# Side-chain changes in a nanobody against a polyisoprenoid-binding protein

Target, a polyisoprenoid-binding protein from Pseudomonadota: MSKTPIAFMLAGLLAAPAFAADTYTADVSHTYPAFEVSHLGFSMGRGRFDKTSAKISLDRTGKKGALDVSIDTASINTGWAKRDDHLRGEDFFNVAKFPAMIYKSTNFKFDGDRLVGVDGELTLLGVTKPVSLTVTGFRCGPHPMNKKELCGADAVASVKRSDFGMKYGLPAIGDDIRISIGIEAFKD

Starting nanobody (VHH): QVQLVESGGGLVQPGGSLRLSCAASGFTFSEAYMTWVRQAPGKGPEWIADIYLDLIMYRDDSTKGRFTISRDNAKNTLYLQMTSLKPEDTALYYCTALEMEDPDVDRFADYRGPGTQVTVSS

In silico complex, binder last:
């Protein structure tokens, strides 16, 4: 009677999700978060981070997933070494104190069968804020050389860097940051 | 040695107009990146508009079309012409200047004035 429904509910709450999730590890050599920011109102400056690791779980049948990303802040690359040194300093990423930016998903969003978004939280300079990703491309299939399953995705997002306390040079170096991400990940 | 001094604030009725001035000295005014910023009690700073050389940018949708930034390099003075003022425009208004110290890495000297109070109330 009441004990059987309670045990059923508790088993449902305590059981690991009954899902056929596959796990994936990002290929660092094909995974680059990139950004654009206004420079003095003349042009958009661009950069990327050269070293990003990520772990992904994906349950395509259940339309669920999880994404954990760690970006090495010292790996910032704008194509100009003196600027990159400044960006690693206390005025910007302060990599000595904050060696990583962290993104952790809270929700994967589907439109029918198509992954269209990821909600999550970005931790930058020790400040955690919600940031949503718009997924603009997603594809899985066998890698042509090694035949392992490879998934690739593209995503975009926007943040205000001042929301994370990064205020140096505002507004001459813009507050609005456009983010573009390409990622490739092999099935574990 | 560097000074930024704002003036022209005050009490004004809704729908009114004010012209703020920011008098500058101690740096090369014509080459600085100049900005008007406002801050109401308990709120963060809001960037209104900026001017660099002859490039003007408006940063705040709520004041676009009502506030106009300009500069007079001969007088080393930055201006903010405000019209159609609303109670939500009540704030401390101050100017900032970014003077380029190292163009290779975008290092700036950053100067800020003490501000002038604008109060919009009936």
């Amino acid at each position: 009677m009441s004990k059987t429904p309670i045990a059923f509910m508790l088993a449902g709450l305590l059981a690991a999700p009954a899902f056929a999730a596959d796990t994936y590890t990002a290929d660092v050599s094909h995974t680059y978060p990139a950004f654009e920011v206004s420079h003095l109102g003349f042009s958009m400056g661009r950069g990327r981070f050269d070293k990003t690791s990520a772990k992904i779980s994906l349950d395509r049948t259940g339309k669920k997933g999880a994404l954990d990303v760690s970006i090495d802040t010292a790996s910032i690359n704008t194509g100009w070494a003196k600027r990159d040194d400044h960006l690693r300093g206390e005025d910007f990423f302060n990599v000595a104190k904050f060696p990583a930016m962290i993104y952790k998903s809270t929700n994967f969003k589907f439109d029918g069968d198509r992954l269209v978004g990821v909600d999550g939280e970005l931790t930058l300079l020790g400040v955690t804020k919600p940031v949503s990703l718009t997924v603009t491309g997603f594809r899985c299939g066998p890698h042509p050389m090694n035949k392992k399953e490879l998934c690739g995705a593209d995503a975009v997002a926007s943040v205000k860097r001042s929301d994370f306390g990064m205020k140096y040079g505002l507004p001459a170096i813009g507050d609005d940051i456009r983010i573009s991400i390409g990622i490739e990940a092999f099935k574990d | 040695q560097v000074q930024l001094v704002e003036s022209g604030g005050g009490l004004v009725q809704p729908g009114g107009s004010l012209r703020l001035s920011c008098a500058a000295s101690g740096f090369t005014f014509s080459e600085a990146y100049m900005t008007w910023v406002r801050q109401a009690p308990g709120k963060g700073p809001e960037w209104i508009a900026d001017i660099y050389l002859d490039l003007i940018m408006y940063r705040d949708d709520s004041t676009k079309g009502r506030f106009t930034i300009s500069r007079d390099n001969a007088k080393n003075t930055l201006y903010l012409q405000m019209t159609s003022l609303k109670p939500e425009d009540t704030a401390l208004y101050y100017c900032t200047a970014l003077e380029m110290e190292d163009p290779d890495v975008d290092r700036f000297a950053d100067y800020r004035g003490p501000g002038t109070q604008v109060t919009v109330s009936s």

The target site includes a loop from K167 to I173, a strand and loop segment around H39, L40 and F42, and a helix carrying K82, R83, H86 and L87. In the starting design, binder Y33, T35, W47 and D50 surround target P171, while CDR3 reaches from the G169 region to the helix. Numbering is sequential along each chain and follows no antibody scheme.

All structures and binding outcomes here are computed, and none comes from an experiment. Each variant is compared with the working design, the best sequence up to that point, and every change is in the binder.

## 1. T35->M + M57->H

The predicted effect of T35->M + M57->H is negative. In CDR1, methionine keeps the threonine's contact with target P171 and also reaches L170, but binder W47 loses its own contact with P171. Position 57 in CDR2 has no stable target contact in either form. Although binder R59 gains polar links to target S162 and D163, the pair is dropped, and neither change can be blamed alone.

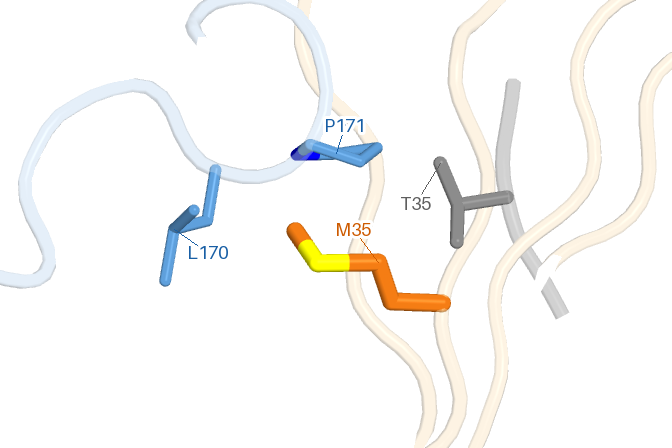
T35->M beside target L170 and P171, with the old side chain gray, the new one orange and target residues blue. Here and below, any dashes link polar atoms that lie close in one sampled model; a bond that most other predictions lack is treated as absent in the text.

## 2. D106->L

With D106->L, the modelled interaction gets weaker. The CDR3 aspartate hydrogen-bonds to target H39 and lies against H39 and I173. Leucine gives up H39, keeps I173 and reaches R83, L87 and F92, while a backbone hydrogen bond to target H86 shifts from binder V105 to position 106. The added nonpolar contact may not repay the loss at H39, and the starting design stays.

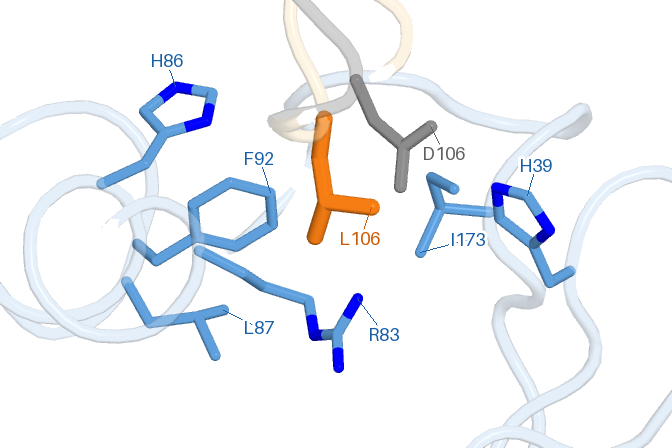
D106->L among target H39, R83, H86, L87, F92 and I173.

## 3. D110->E

D110->E is predicted to be helpful. Aspartate at this CDR3 position makes no lasting target contact, whereas glutamate rests against target Y168 and hydrogen-bonds to the backbone of G169. The charge is the same, so the benefit probably comes from the reach of one extra methylene group. E110 enters the working design.

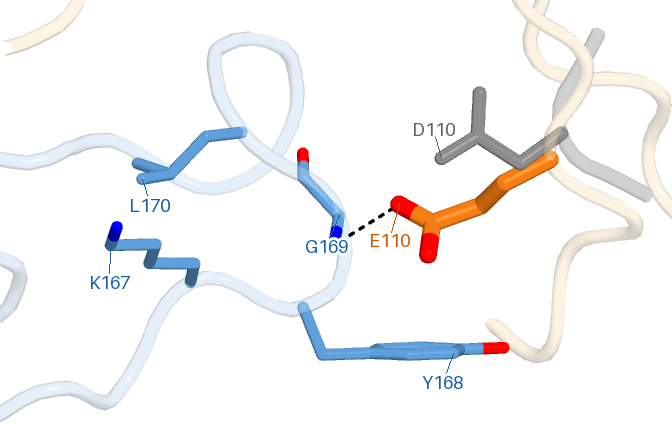
D110->E beside target K167, Y168, G169 and L170.

## 4. L98->T

L98->T makes the nanobody much less likely to bind, by the model. Leucine, near the start of CDR3, sits against target G169. With threonine the complex has no reliable predicted arrangement, so there are no new contacts to compare. A shorter, more polar side chain may fail to cover the backbone that glycine leaves exposed, or to support CDR3. L98 is retained.

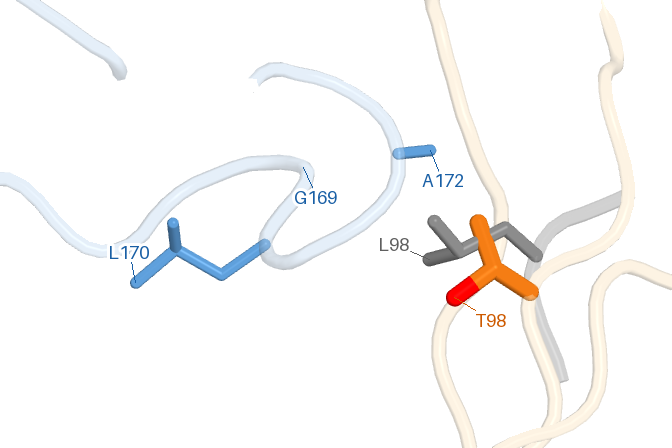
L98->T near target G169, L170 and A172.

## 5. D106->W

The modelled interaction gets stronger with D106->W. Tryptophan loses the aspartate's hydrogen bond to target H39 but still touches H39 and I173, and adds V37, R83, L87 and F92. Its backbone hydrogen-bonds to target H86, and binder F108 gains contact with target A172. Unlike leucine, the broad ring spans this largely nonpolar pocket as far as V37 and H39, which may explain their opposite outcomes. W106 is carried forward with E110.

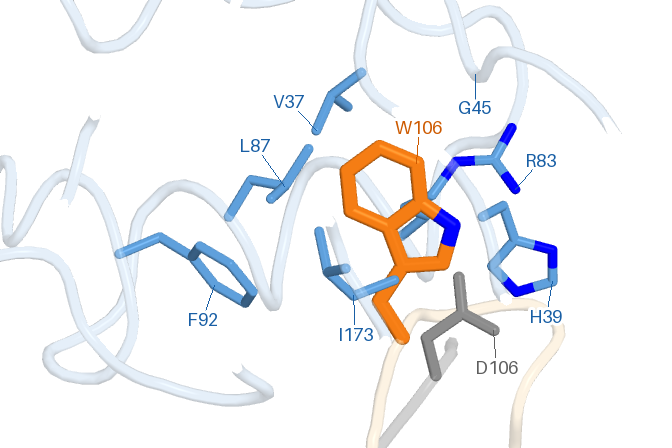
D106->W among target V37, H39, G45, R83, L87, F92 and I173.

## 6. Y33->L

Y33->L is predicted to be harmless, with no clear gain. In CDR1, leucine preserves the tyrosine's contacts with target P171 and A172 but not L40. Binder Y52 also loses target F42, and binder F108 loses L40. Nonpolar cover of P171 and A172 may be the main requirement at this position. The working design keeps Y33.

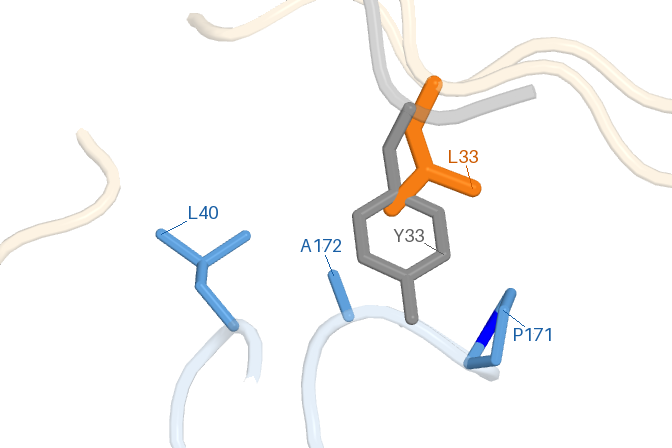
Y33->L beside target L40, P171 and A172.

## 7. L55->R + V105->A

Together, L55->R + V105->A have a positive predicted effect. In CDR2, leucine only grazes target L40 and G41, while arginine settles against G41. In CDR3, alanine keeps the valine's contacts with target K82 and R83 and its backbone hydrogen bond to H86, suggesting that a methyl group suffices. Binder F108 loses target A172. These small differences do not show which change is responsible, and both join the working design.

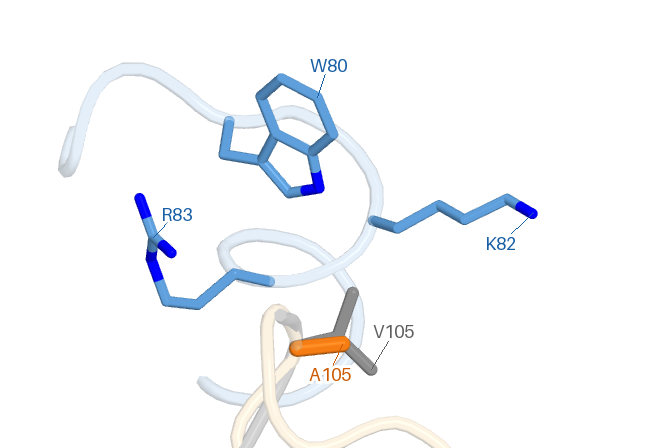
V105->A near target W80, K82 and R83.

## 8. D102->T

D102->T is predicted to be very harmful. The CDR3 aspartate only brushes target K82, and threonine has no persistent contact. Nearby, however, binder P103 loses its backbone hydrogen bond to target H39, and binder A105 loses its packing against K82 and R83. The aspartate may help shape the loop or offer a favorable charge near K82, and it stays.

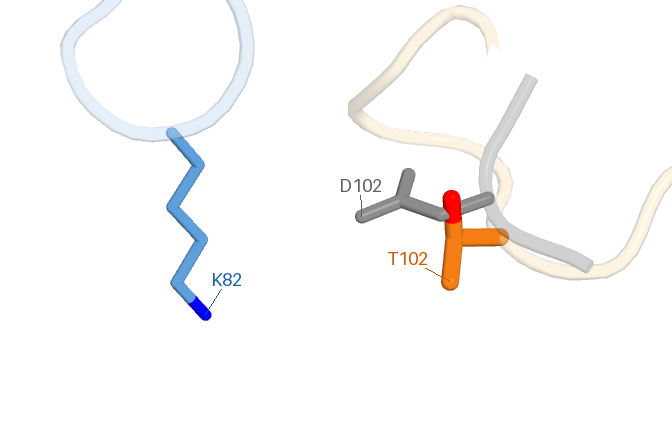
D102->T near target K82.

## 9. A105->T + W106->D

The modelled interaction gets much weaker with A105->T + W106->D. Threonine keeps target K82 and the backbone bond to H86 but loses R83. Aspartate contacts only target H39, giving up the rest of the tryptophan's pocket. Backbone bonds from binder P103 to target H39 and from binder D104 to target R83 also disappear. New polar links to target W80 and D91 apparently cannot compensate, and the pair is rejected.

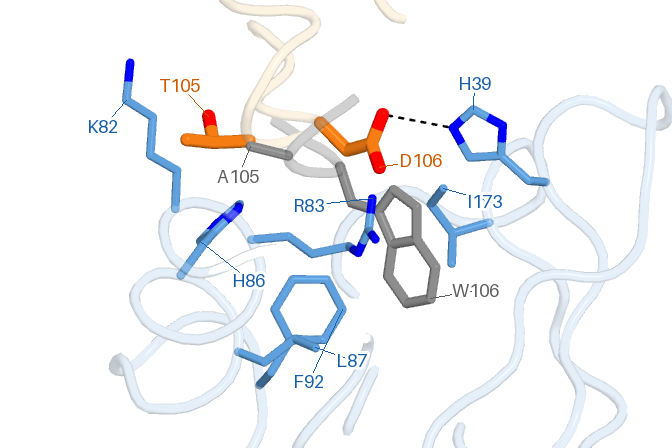
A105->T + W106->D among target H39, K82, R83, H86, L87, F92 and I173.

## 10. A105->R

A105->R leaves the nanobody less likely to bind, by the model. Arginine maintains the alanine's contacts with target K82, R83 and H86, but brings a positive charge close to K82. Repulsion is a plausible cause, outweighing new contacts elsewhere with target S162 and A172. A105 remains.

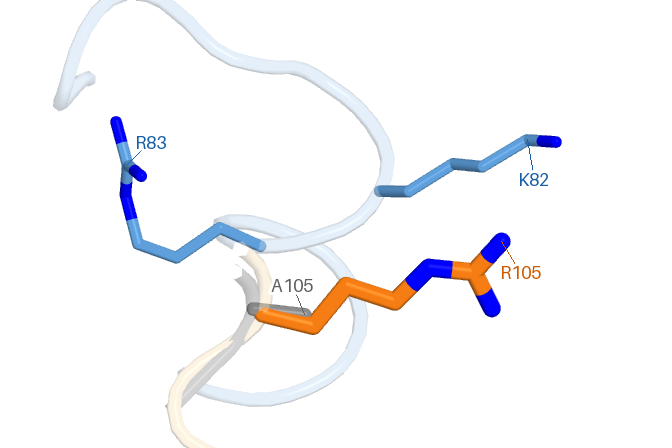
A105->R beside target K82 and R83.

## 11. L53->I + E110->K

For L53->I + E110->K, the predicted effect is negative. Isoleucine in CDR2 loses the leucine's marginal contact with target F42. Lysine loses both of the glutamate's interactions, with target Y168 and the G169 backbone, and binder L98 parts from target A172. The earlier benefit of E110 makes its replacement the likelier cause, though this variant does not separate the two. Neither change is kept.

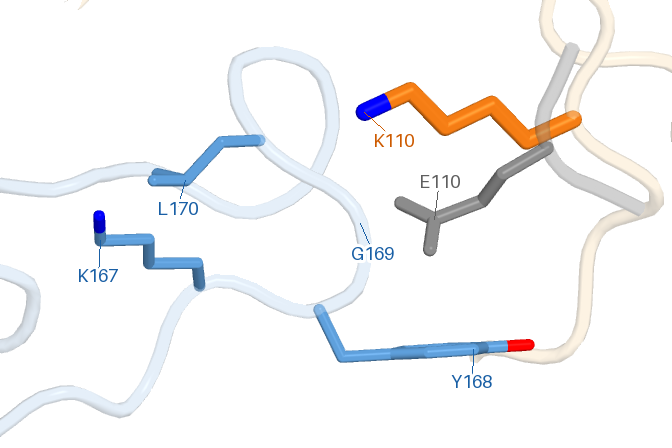
E110->K near target K167, Y168, G169 and L170.

## 12. W106->S

W106->S is predicted to be harmful. Serine preserves the backbone bond to target H86 and touches F92 and I173, but no longer reaches V37, H39, R83 or L87. A small polar side chain probably leaves too much of the pocket empty, so W106 stays.

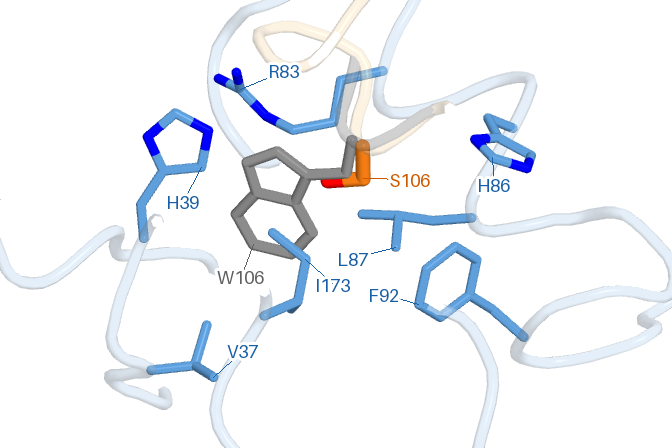
W106->S among target V37, H39, R83, H86, L87, F92 and I173.

## 13. W106->D

On its own, W106->D weakens the modelled interaction. Aspartate hydrogen-bonds to target H39, forms a salt bridge with R83 and touches I173, but gives up V37, L87 and F92. The backbone bonds from binder P103 to H39 and from binder D104 to R83 are again lost. Polar pairing appears to be worth less here than filling the pocket, and the change is discarded. The setback is smaller than in variant 9, suggesting that A105->T adds a cost there.

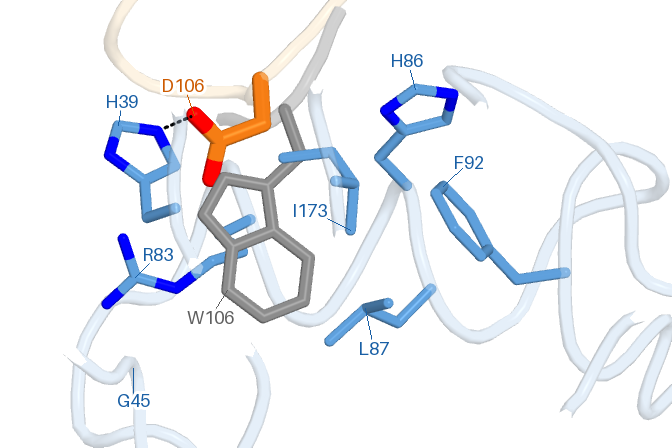
W106->D among target H39, G45, R83, H86, L87, F92 and I173.

## 14. D50->F

D50->F has a strongly negative predicted effect. Both residues at this CDR2 position touch target P171, but with phenylalanine binder Y33 loses P171, binder Y52 loses L40 and binder A105 loses R83. Binder W106 and F108 gain some contacts, yet the bulky ring may crowd the residues around P171 and shift the interface. D50 is retained.

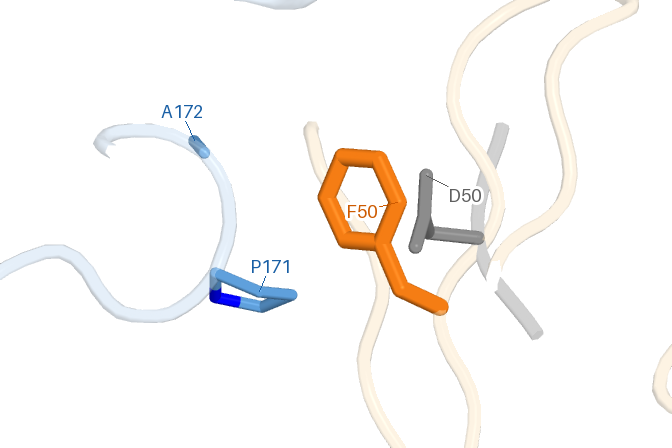
D50->F beside target P171 and A172.

## 15. W106->F

W106->F leaves predicted binding about the same. Phenylalanine touches the same target residues as tryptophan, V37, H39, R83, L87, F92 and I173, and keeps the backbone bond to H86. The pocket therefore seems to favor an aromatic ring without needing the indole specifically. The working design keeps W106.

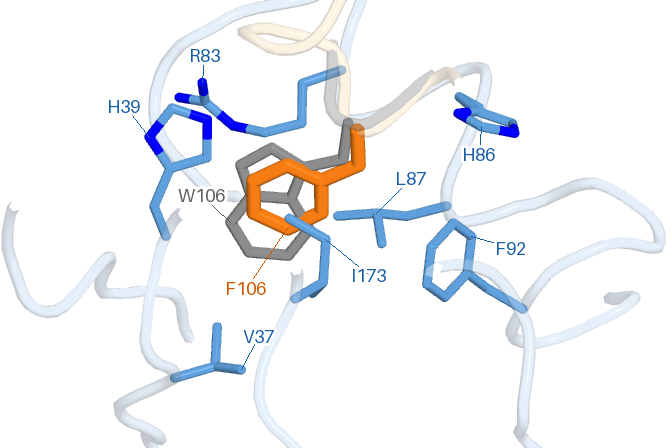
W106->F among target V37, H39, R83, H86, L87, F92 and I173.

## 16. Y33->E + D104->N

With Y33->E + D104->N, the nanobody is less likely to bind, by the model. Glutamate touches target A172 and hydrogen-bonds to its backbone, but loses L40 and P171. Asparagine keeps the backbone bond to target R83. Elsewhere, binder L98 loses A172 and binder A105 loses R83, while new contacts form with target S162, P171 and D175. Less nonpolar cover from position 33 would fit the tolerance of leucine there, but removing the charge at 104 could also matter. Neither change is adopted.

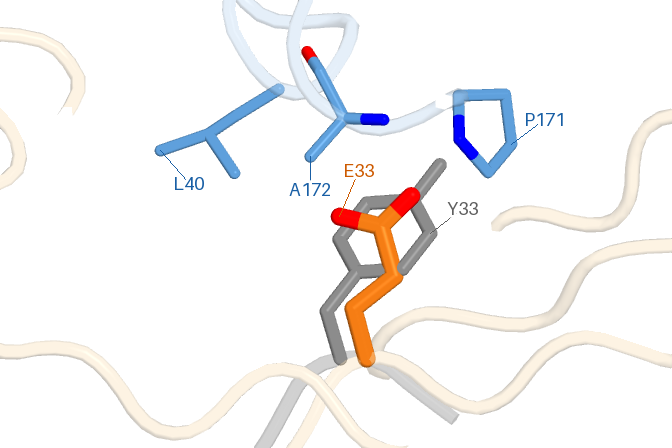
Y33->E beside target L40, P171 and A172.

## The final design and what the target favors

The best design is variant 7, which carries L55->R + V105->A + D106->W + D110->E. It is predicted to be far more likely to bind than the starting nanobody, and its interface is modelled with confidence.

Final sequence: QVQLVESGGGLVQPGGSLRLSCAASGFTFSEAYMTWVRQAPGKGPEWIADIYLDRIMYRDDSTKGRFTISRDNAKNTLYLQMTSLKPEDTALYYCTALEMEDPDAWRFAEYRGPGTQVTVSS

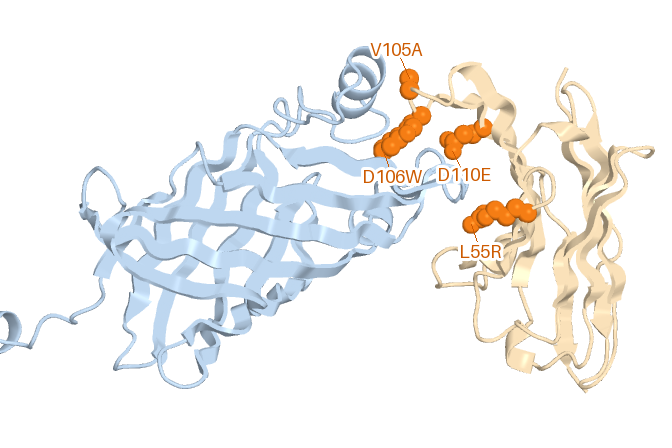
The whole final complex, with the target pale blue, the binder pale orange and side chains that differ from the start as orange spheres.

The predictions favor an interface carried largely by CDR3. Binder position 106 does best with an aromatic side chain, tryptophan or phenylalanine, spanning the pocket from target V37 and H39 to L87 and F92. Glutamate at 110 has the reach for target Y168 and G169, alongside binder L98 and F108. Aspartate is favored at 102 despite little direct contact. Alanine at 105 and arginine at 55 are supported as a pair. Around target P171, the model prefers the compact D50 to phenylalanine and accepts tyrosine or leucine at 33.

The predictions argue most strongly against threonine at 98 or 102 and a bulky ring at 50. They also disfavor aspartate, serine or leucine at 106 and a positive charge at 105 beside target K82. Lysine at 110, glutamate at 33 and threonine at 105 look unfavorable too, though each is seen only alongside another change.